# A nanobody against the arginine-rich face of a YlxR domain protein

The surface covered by this nanobody spanned strands, loops and a helical stretch of a YlxR domain-containing protein from Microbacteriaceae, and it was crowded with arginines. Arginine offers a binder a positive charge, hydrogen-bond donors and a long side chain for aromatic or aliphatic groups to lie against. No binding was measured; every structure and outcome here is a computed prediction.

Target sequence: MELHRPGVSSCRVVTIRTCLGCRARTEPAHLVRIAARDGQAVIDPDRRLPGRGAWVHPTQRCVERAMRALPRALRQRHLDASPIERWALDGLDPSPDRRNERHMDN

Starting nanobody: QVQLQESGGGLVQAGGSLRLSCAASGNISSIVWMGWYRQAPGKEREFVAGIYVDGYTEYADSVKGRFTISRDNAKNTVYLQMNSLKPEDTAVYYCAVEDEDSARRLGGIDYWGQGTQVTVSS

Folding the sequences together gives this model.
């Protein structure tokens, strides 16, 4: 069913992303965005971080494979992927608790 | 723009081999990744193999150990050597290219070839 919109494109754009782990092509709802920030790979659950992103199924297999390709995919020669590694070790929680990583306020 | 020309498809008996080629031309300086997808009738297009410009390779589990992707940088051409072919490998094989602006494009694949048919008879 085509949406009718005079004066603009009448076609709905179907958004497809490629999982960096398995290279399957699917809708973004099935994937988590990863972006580079200050030389680190971080998840972007709200899809708000600027710049180049990579997309991955939130499964151990896809994330493990994706980590090997992240520097190439994000164009970051010196990319620290330890935040993604921790995310995988913590069970792939889509909203990592950054505030709870602070043990002590000095 | 990038134009892709695939070749090397055909009919082969199970256990046989084929070599696919995909030559890229046009505005090729932005290419960061080239690869192959395949699509059998009634199925979705699926990943087969890919290679980054630095030579790092990726394979689908179903073809690992049987297929080898390689790149000739002087010719801007990627090859897919397909050995030990099975009837399940029967599909149209599409060359795919990702350029450095892929974050702005749908699906991460910026250009597709026209496809080349591979048919593996039992």
């Amino acid at each position: 069913m085509e949406l009718h919109r005079p004066g603009v494109s009448s076609c709905r754009v179907v958004t497809i992303r490629t999982c960096l782990g398995c290279r399957a092509r699917t809708e973004p709802a099935h994937l988590v965005r990863i972006a580079a920030r200050d030389g680190q790979a971080v998840i972007d659950p709200d899809r708000r971080l600027p710049g180049r992103g990579a997309w991955v199924h939130p499964t151990q297999r896809c994330v493990e494979r994706a980590m090997r390709a992240l520097p190439r995919a994000l164009r970051q020669r010196h990319l620290d992927a330890s935040p993604i590694e921790r995310w995988a070790l913590d069970g792939l929680d889509p909203s990592p608790d950054r505030r709870n990583e602070r043990h002590m306020d000095n | 723009q990038v134009q892709l020309q695939e070749s090397g498809g055909g009919l082969v008996q199970a256990g046989g081999s084929l070599r696919l080629s995909c030559a890229a031309s046009g505005n090729i300086s932005s290419i960061v990744w080239m690869g192959w997808y395949r699509q059998a009738p009634g199925k979705e297009r699926e990943f087969v193999a890919g290679i980054y410009v630095d030579g790092y390779t990726e394979y689908a589990d179903s073809v690992k150990g049987r297929f080898t992707i390689s790149r000739d940088n002087a010719k801007n051409t990627v090859y897919l050597q397909m050995n030990s072919l099975k009837p399940e490998d029967t599909a149209v094989y599409y060359c795919a290219v990702e350029d450095e602006d892929s974050a702005r494009r749908l699906g991460g694949i910026d250009y597709w070839g026209q496809g080349t048919q591979v048919t593996v008879s039992s």

Numbering runs sequentially along each chain, without an antibody numbering scheme. All edits were to the binder, and each design was compared with its parent, the best design up to that point.

## CDR2 and the target's helical face

The first design changed tyrosine 52 to phenylalanine in CDR2 and glycine 108 to aspartate in CDR3. Tyr52 had hydrogen-bonded to the target's Arg23 and rested against Arg72, while Gly108 only grazed its Thr18. The pair was predicted to help binding, and this design became the parent. Phe52 gave up the hydrogen bond but lay against the target's Ala69 and Arg72. Asp108 contacted its Ile16, hydrogen-bonded to Thr18 and formed a salt bridge with Arg25. Filling an almost empty site with a complementary charge plausibly helped, though the edits were not separated here.

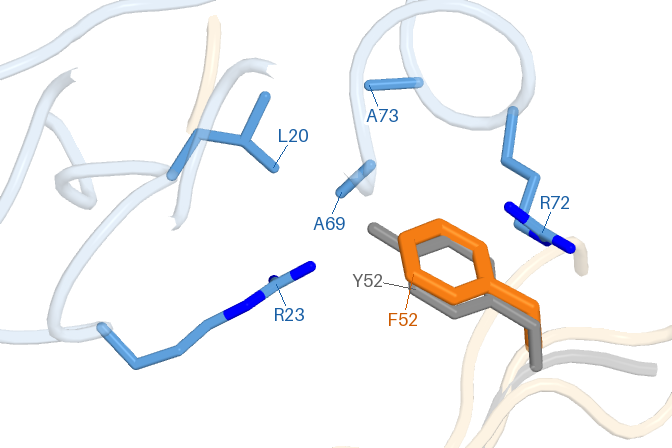
Tyrosine 52 to phenylalanine near the target's Arg23, Ala69 and Arg72, with the old side chain gray, the new one orange and target residues blue. Dashes in these pictures mark polar contacts in a single prediction; the text counts only contacts that most of the models share.

Next came tyrosine 56 to valine and glutamate 58 to aspartate, both in CDR2. Tyr56 had leaned on the target's Arg72, and Glu58 had formed a salt bridge with its Arg23. In silico, this looked like a large downgrade. The model could not place the binder reliably; either shortened side chain may have fallen short of its partner.

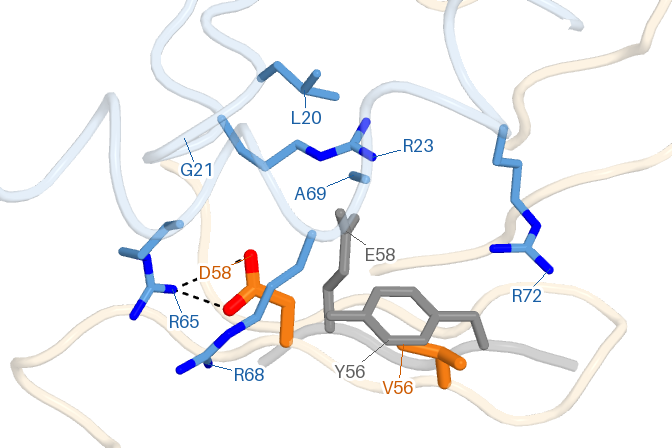
Tyrosine 56 to valine and glutamate 58 to aspartate, with the target's Arg23, Arg68 and Arg72.

Phenylalanine 52 to aspartate was paired with leucine 106 to glycine. The ring had covered the target's Ala69 and Arg72, and the backbone of Leu106, in CDR3, had hydrogen-bonded to its Arg17. With these edits, predicted affinity fell sharply. No dependable binding mode emerged. Aspartate may suit the partly nonpolar patch poorly, or glycine may have loosened CDR3.

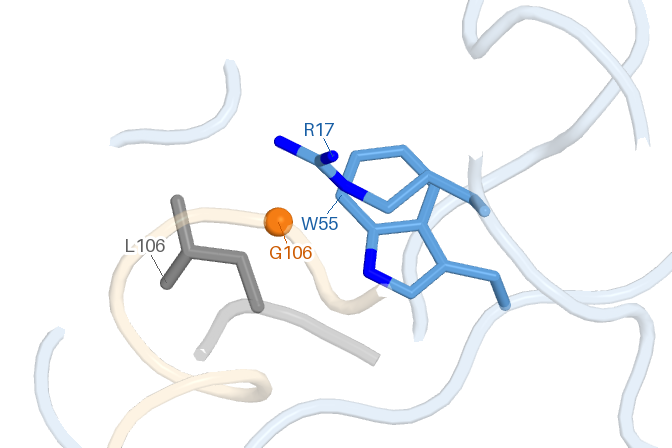
Leucine 106 to glycine, with the target's Arg17 and Trp55.

Another design combined aspartate 54 to phenylalanine with aspartate 101 to glycine. Asp54 had lain against the target's Arg72 in a salt bridge, whereas Asp101 had no lasting target contact. The modelled effect on binding was strongly unfavorable. The binder's placement became uncertain, perhaps through loss of the salt bridge or a change in the shape of CDR3.

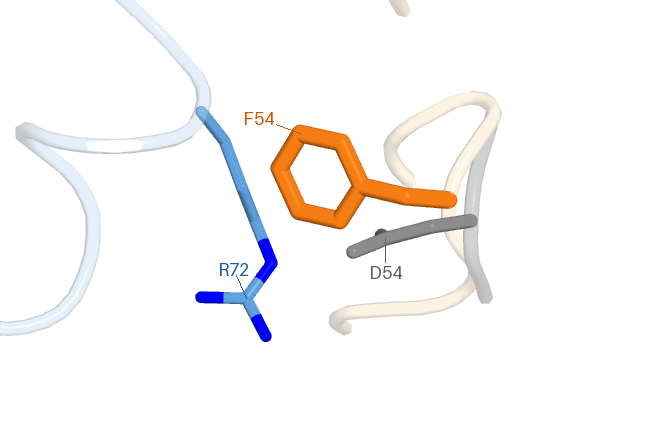
Aspartate 54 to phenylalanine beside the target's Arg72, with the variant overlaid on the parent's pose.

## CDR3 and its CDR2 neighbors

Glutamate 100 to leucine was tried alone. Glu100 had touched the target's Arg52 and Arg75, holding Arg52 through both a salt bridge and a backbone hydrogen bond. After the edit, the binder was predicted to hold on far more loosely than the parent. Leu100 retained only the Arg75 contact, and the binder's Val32 lost its own contact with that residue. In this setting, leucine apparently failed to keep the loop seated against the target's Arg52.

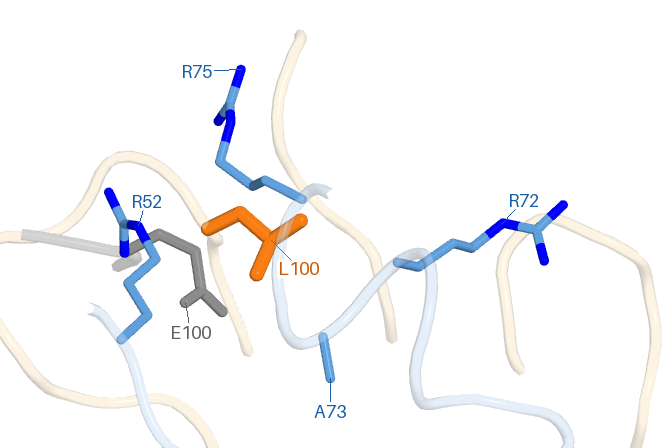
Glutamate 100 to leucine, with the target's Arg52 and Arg75.

Phenylalanine 52 to aspartate returned alongside tyrosine 56 to glutamate. Both rings had rested on the target's Arg72, with Phe52 also reaching Ala69. As a binder, the result was predicted to be far inferior to the parent. It had no well-defined position on the target, suggesting that acids cannot simply replace rings here, even beside arginines.

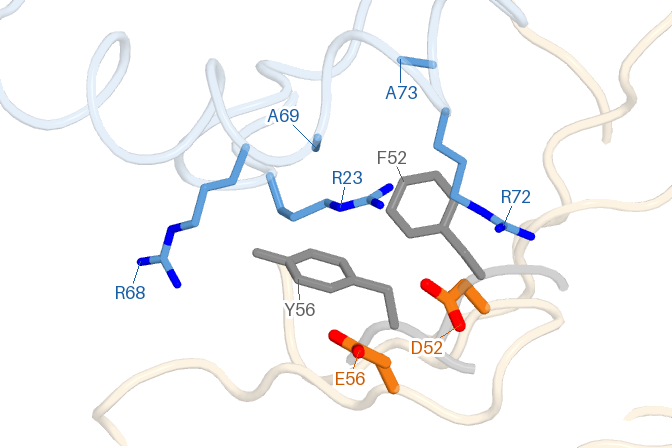
Phenylalanine 52 to aspartate and tyrosine 56 to glutamate, with the target's Arg68, Ala69 and Arg72.

The following design changed tyrosine 59 to arginine and aspartate 108 to glycine. The backbone of Tyr59 had hydrogen-bonded to the target's Arg65, and Asp108 had engaged its Ile16, Thr18 and Arg25. These edits were predicted to hinder binding severely. Arg59 kept the backbone bond, but Gly108 merely brushed Thr18. The lost aspartate contacts were the likelier cause, although added positive charge may have contributed.

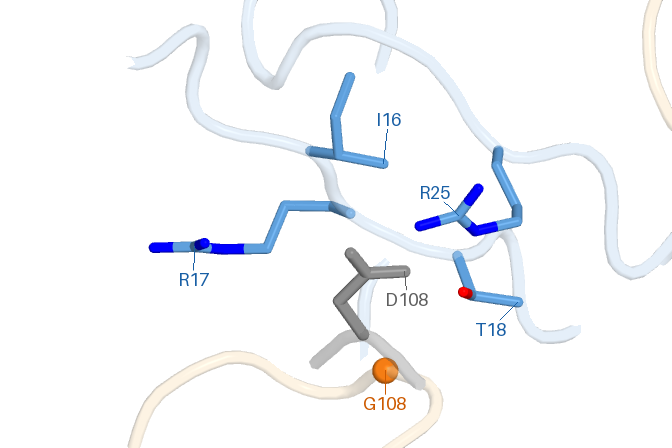
Aspartate 108 to glycine, with the target's Ile16, Thr18 and Arg25.

Glutamate 58 to tryptophan came with aspartate 108 to glutamate. The original acids had formed salt bridges with the target's Arg23 and Arg25, respectively. Computationally, this looked like a major step down. No trustworthy complex was obtained. Tryptophan removed a charge and added bulk, while glutamate may have been too long for the Thr18 site; either could explain it.

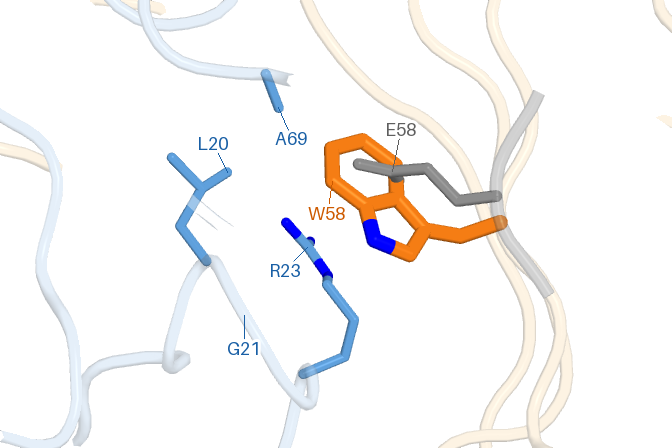
Glutamate 58 to tryptophan, with the target's Leu20, Arg23 and Ala69.

Glutamate 100 to leucine was then combined with aspartate 108 to alanine, replacing the acids that paired with the target's Arg52 and Arg25. Modelled affinity dropped steeply. The binder found no settled position. Since the leucine edit had been costly alone, this said little about alanine.

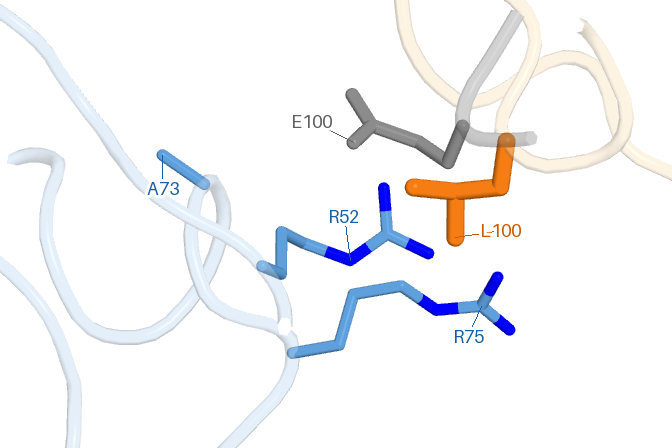
Glutamate 100 to leucine near the target's Arg52 and Arg75, with the variant overlaid on the parent's pose.

Tyrosine 56 to leucine was tested with glutamate 100 to arginine. Tyr56 had contacted the target's Arg72, and Glu100 its Arg52 and Arg75. The predicted effect on binding was about neutral, and the parent stayed. Leu56 spread across the target's Arg68, Ala69 and Arg72. Arg100 lost the salt bridge but kept the backbone bond to Arg52 and the contact with Arg75. The acid was therefore probably dispensable, though Leu56 could have offset a loss.

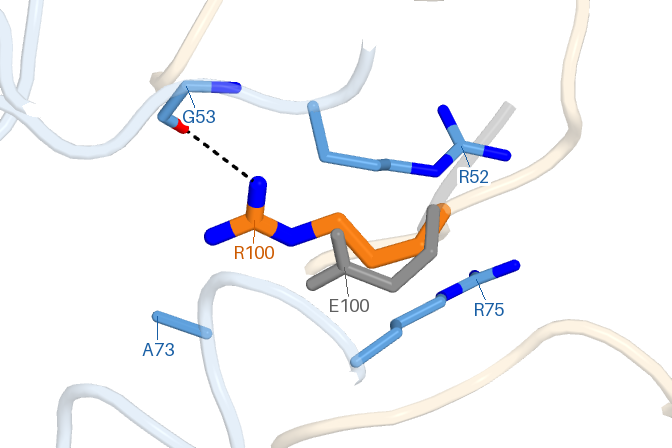
Glutamate 100 to arginine, with the target's Arg52, Gly53 and Arg75.

Glutamate 100 to leucine was next joined by aspartate 108 to asparagine, again replacing the partners of the target's Arg52 and Arg25. The binder was expected to grip much more weakly than the parent. Leu100 touched the target's Arg52 and Arg75 but lacked the backbone bond. Asn108 hydrogen-bonded to the backbone of its Ile16 and no longer engaged Thr18 or Arg25. Both sites seemed less well anchored.

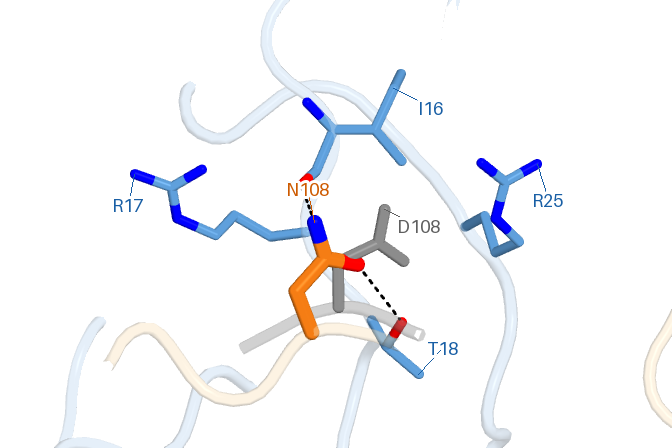
Aspartate 108 to asparagine, with the target's Ile16, Thr18 and Arg25.

Glutamate 100 to leucine was also paired with arginine 105 to glycine. Glu100 had held the target's Arg52 and touched Arg75, while Arg105, also in CDR3, had no persistent target contact. This design was predicted to be superior to the parent, and replaced it. The binder shifted, and Gly105 sat lightly by the target's Arg52 and Gly53. Leu100 kept the backbone bond to Arg52 and nestled against Leu74 and Arg75. The backbones of the binder's Ser29 and Ile31 gained hydrogen bonds to Arg75, and Phe52 reached Ala73, although links to the target's Arg17 and Arg65 and a backbone bond to Thr18 were lost.

Only Gly105 distinguished this design from the one with leucine alone, so it accounted for the reversal. It may have let the loop settle by adding flexibility or removing a repelling charge. It was never tested without Leu100.

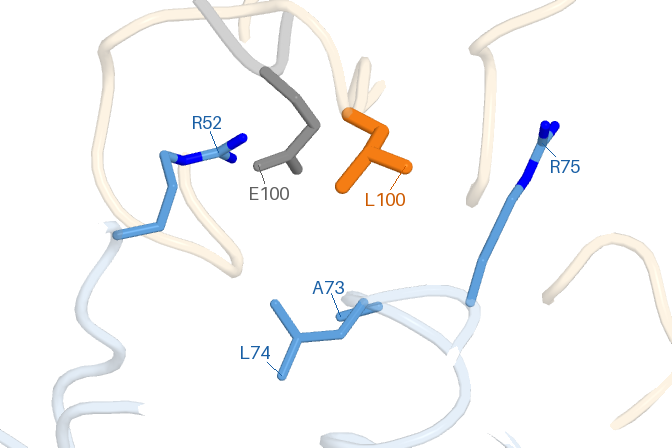
Glutamate 100 to leucine, with the target's Arg52, Leu74 and Arg75.

## Around the target's Arg23

On this parent, tryptophan 33 to phenylalanine in CDR1 accompanied phenylalanine 52 to glutamate. Trp33 had lain against the target's Arg23, and Phe52 against its Ala69, Arg72 and Ala73. The pair was predicted to harm binding greatly. The model gave no reliable arrangement. As in the earlier designs with an acid at 52, lost nonpolar contact was a plausible cause, but the smaller ring at 33 could share the blame.

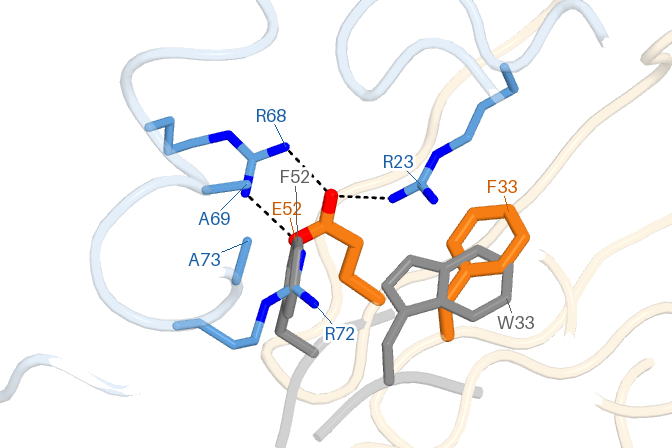
Tryptophan 33 to phenylalanine and phenylalanine 52 to glutamate, with the target's Arg23, Ala69, Arg72 and Ala73.

Glutamate 98 to glutamine altered a CDR3 residue that had formed a salt bridge with the target's Arg23. In silico it looked like an upgrade, and this design became the parent. Gln98 hydrogen-bonded to Arg23 instead. Leu100 gained contact with the target's Arg52, and the backbone of the binder's Arg104 traded a bond to that residue for one to the target's Arg33, despite bringing like charges close. With the binder's Glu58 already paired to Arg23, a neutral partner may have been cheaper to bury than another acid.

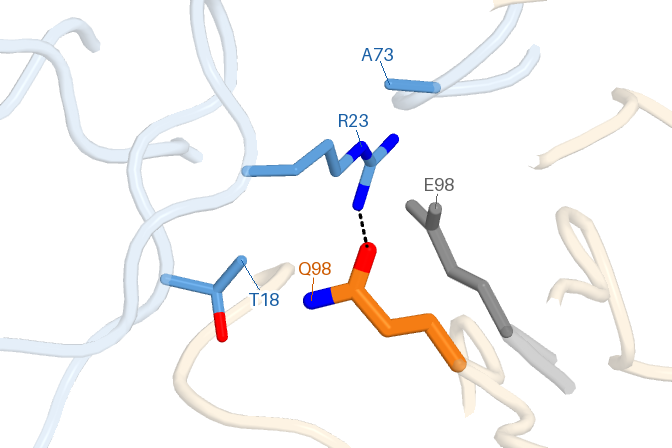
Glutamate 98 to glutamine, with the target's Thr18, Arg23 and Ala73.

## The end of CDR3 and the target's strands

Isoleucine 109 to threonine changed a residue in only glancing contact with the target's Thr18 and Arg25. Computed affinity fell a long way. Thr109 made no stable target contact. Farther off, the binder's Ser29 and Ile31 lost their bonds to the target's Arg75, and Leu100 left Leu74. The local contacts did not explain so large a loss; isoleucine may have supported the loop's shape.

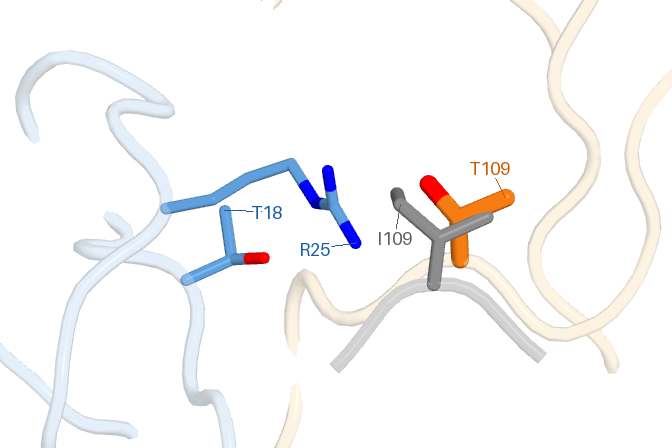
Isoleucine 109 to threonine, with the target's Thr18 and Arg25.

Leucine 106 to aspartate and glycine 107 to aspartate were made together. Leu106 had contacted the target's Ala73 and, through its backbone, bonded to Gly53 and Trp55. Gly107 had made a backbone bond with the target's Thr18. The predicted effect was highly unfavorable. Asp107 kept that bond and added one to Trp55, but Asp106 only skimmed the surface, and the CDR1 bonds to Arg75 disappeared. The acids probably unseated a stretch that relied on backbone pairing and nonpolar fit.

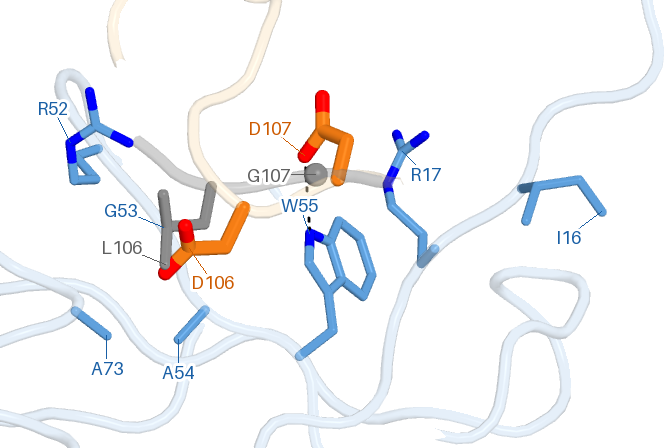
Leucine 106 to aspartate and glycine 107 to aspartate, with the target's Gly53, Trp55 and Ala73.

Isoleucine 109 to tyrosine put a larger side chain at the position that grazed the target's Thr18 and Arg25. The binder was predicted to hold on far less tightly than the parent. Tyr109 pressed against Thr18 and hydrogen-bonded to Arg23, yet the binder's Ser29, Ile31 and Val32 all lost the target's Arg75. Smaller and larger polar replacements had both disturbed CDR1, suggesting that isoleucine helped set the overall fit.

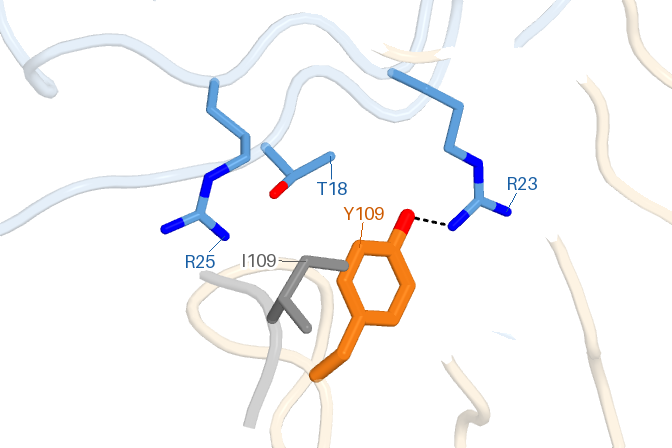
Isoleucine 109 to tyrosine, with the target's Thr18, Arg23 and Arg25.

Aspartate 108 to glycine, made alone, removed the side chain that engaged the target's Ile16, Thr18 and Arg25. Predicted binding was far poorer than the parent's. The binder could no longer be placed with confidence, supporting the inference that Asp108 was an anchor.

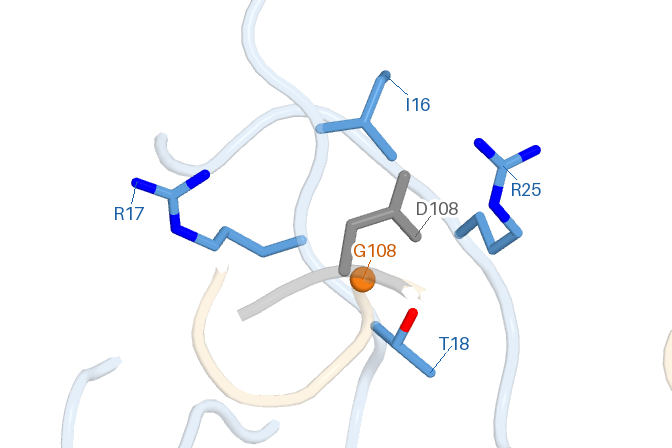
Aspartate 108 to glycine near the target's Ile16, Thr18 and Arg25, with the variant overlaid on the parent's pose.

## What the target wants from a binder

The best design carried tyrosine 52 to phenylalanine, glutamate 98 to glutamine, glutamate 100 to leucine, arginine 105 to glycine and glycine 108 to aspartate. It was predicted to bind far better than the starting nanobody, with a confidently modelled interface.

Final nanobody: QVQLQESGGGLVQAGGSLRLSCAASGNISSIVWMGWYRQAPGKEREFVAGIFVDGYTEYADSVKGRFTISRDNAKNTVYLQMNSLKPEDTAVYYCAVQDLDSARGLGDIDYWGQGTQVTVSS

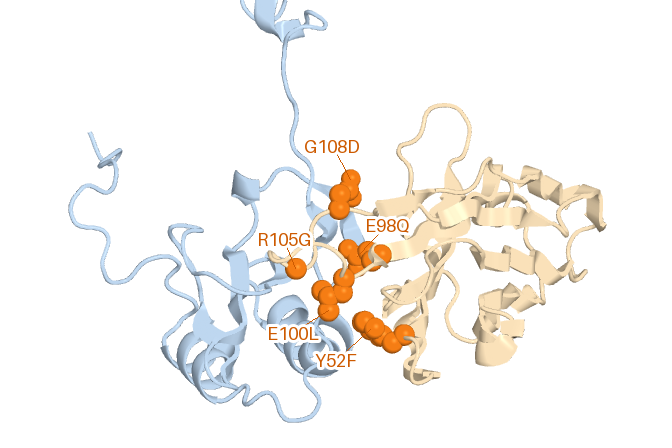
The final complex, with the target pale blue, the binder pale orange and side chains that differ from the start as orange spheres.

The predictions favored acids at particular sites, most clearly the binder's Asp108 against the target's Thr18 and Arg25. Asp54 facing the target's Arg72 and Glu58 facing its Arg23 also seemed worth keeping, though they were only edited in pairs. Around that Arg23, the preferred design combined Glu58 with neutral Gln98 and aromatic Trp33.

Elsewhere the predictions favored nonpolar side chains: Phe52 against the target's Ala69, Arg72 and Ala73, tyrosine or possibly leucine at binder position 56, Leu106 by the target's Ala73, and Ile109 at the base of CDR3. Leu100 suited the target's Leu74 and Arg75 only when Gly105 accompanied it.

They argued against adding acids merely because the target is basic, particularly at binder positions 52, 56, 106 and 107, although these too were tested only in pairs. They also disfavored replacing Asp108 or Ile109, and gaining local contacts at the expense of CDR1's hold on the target's Arg75.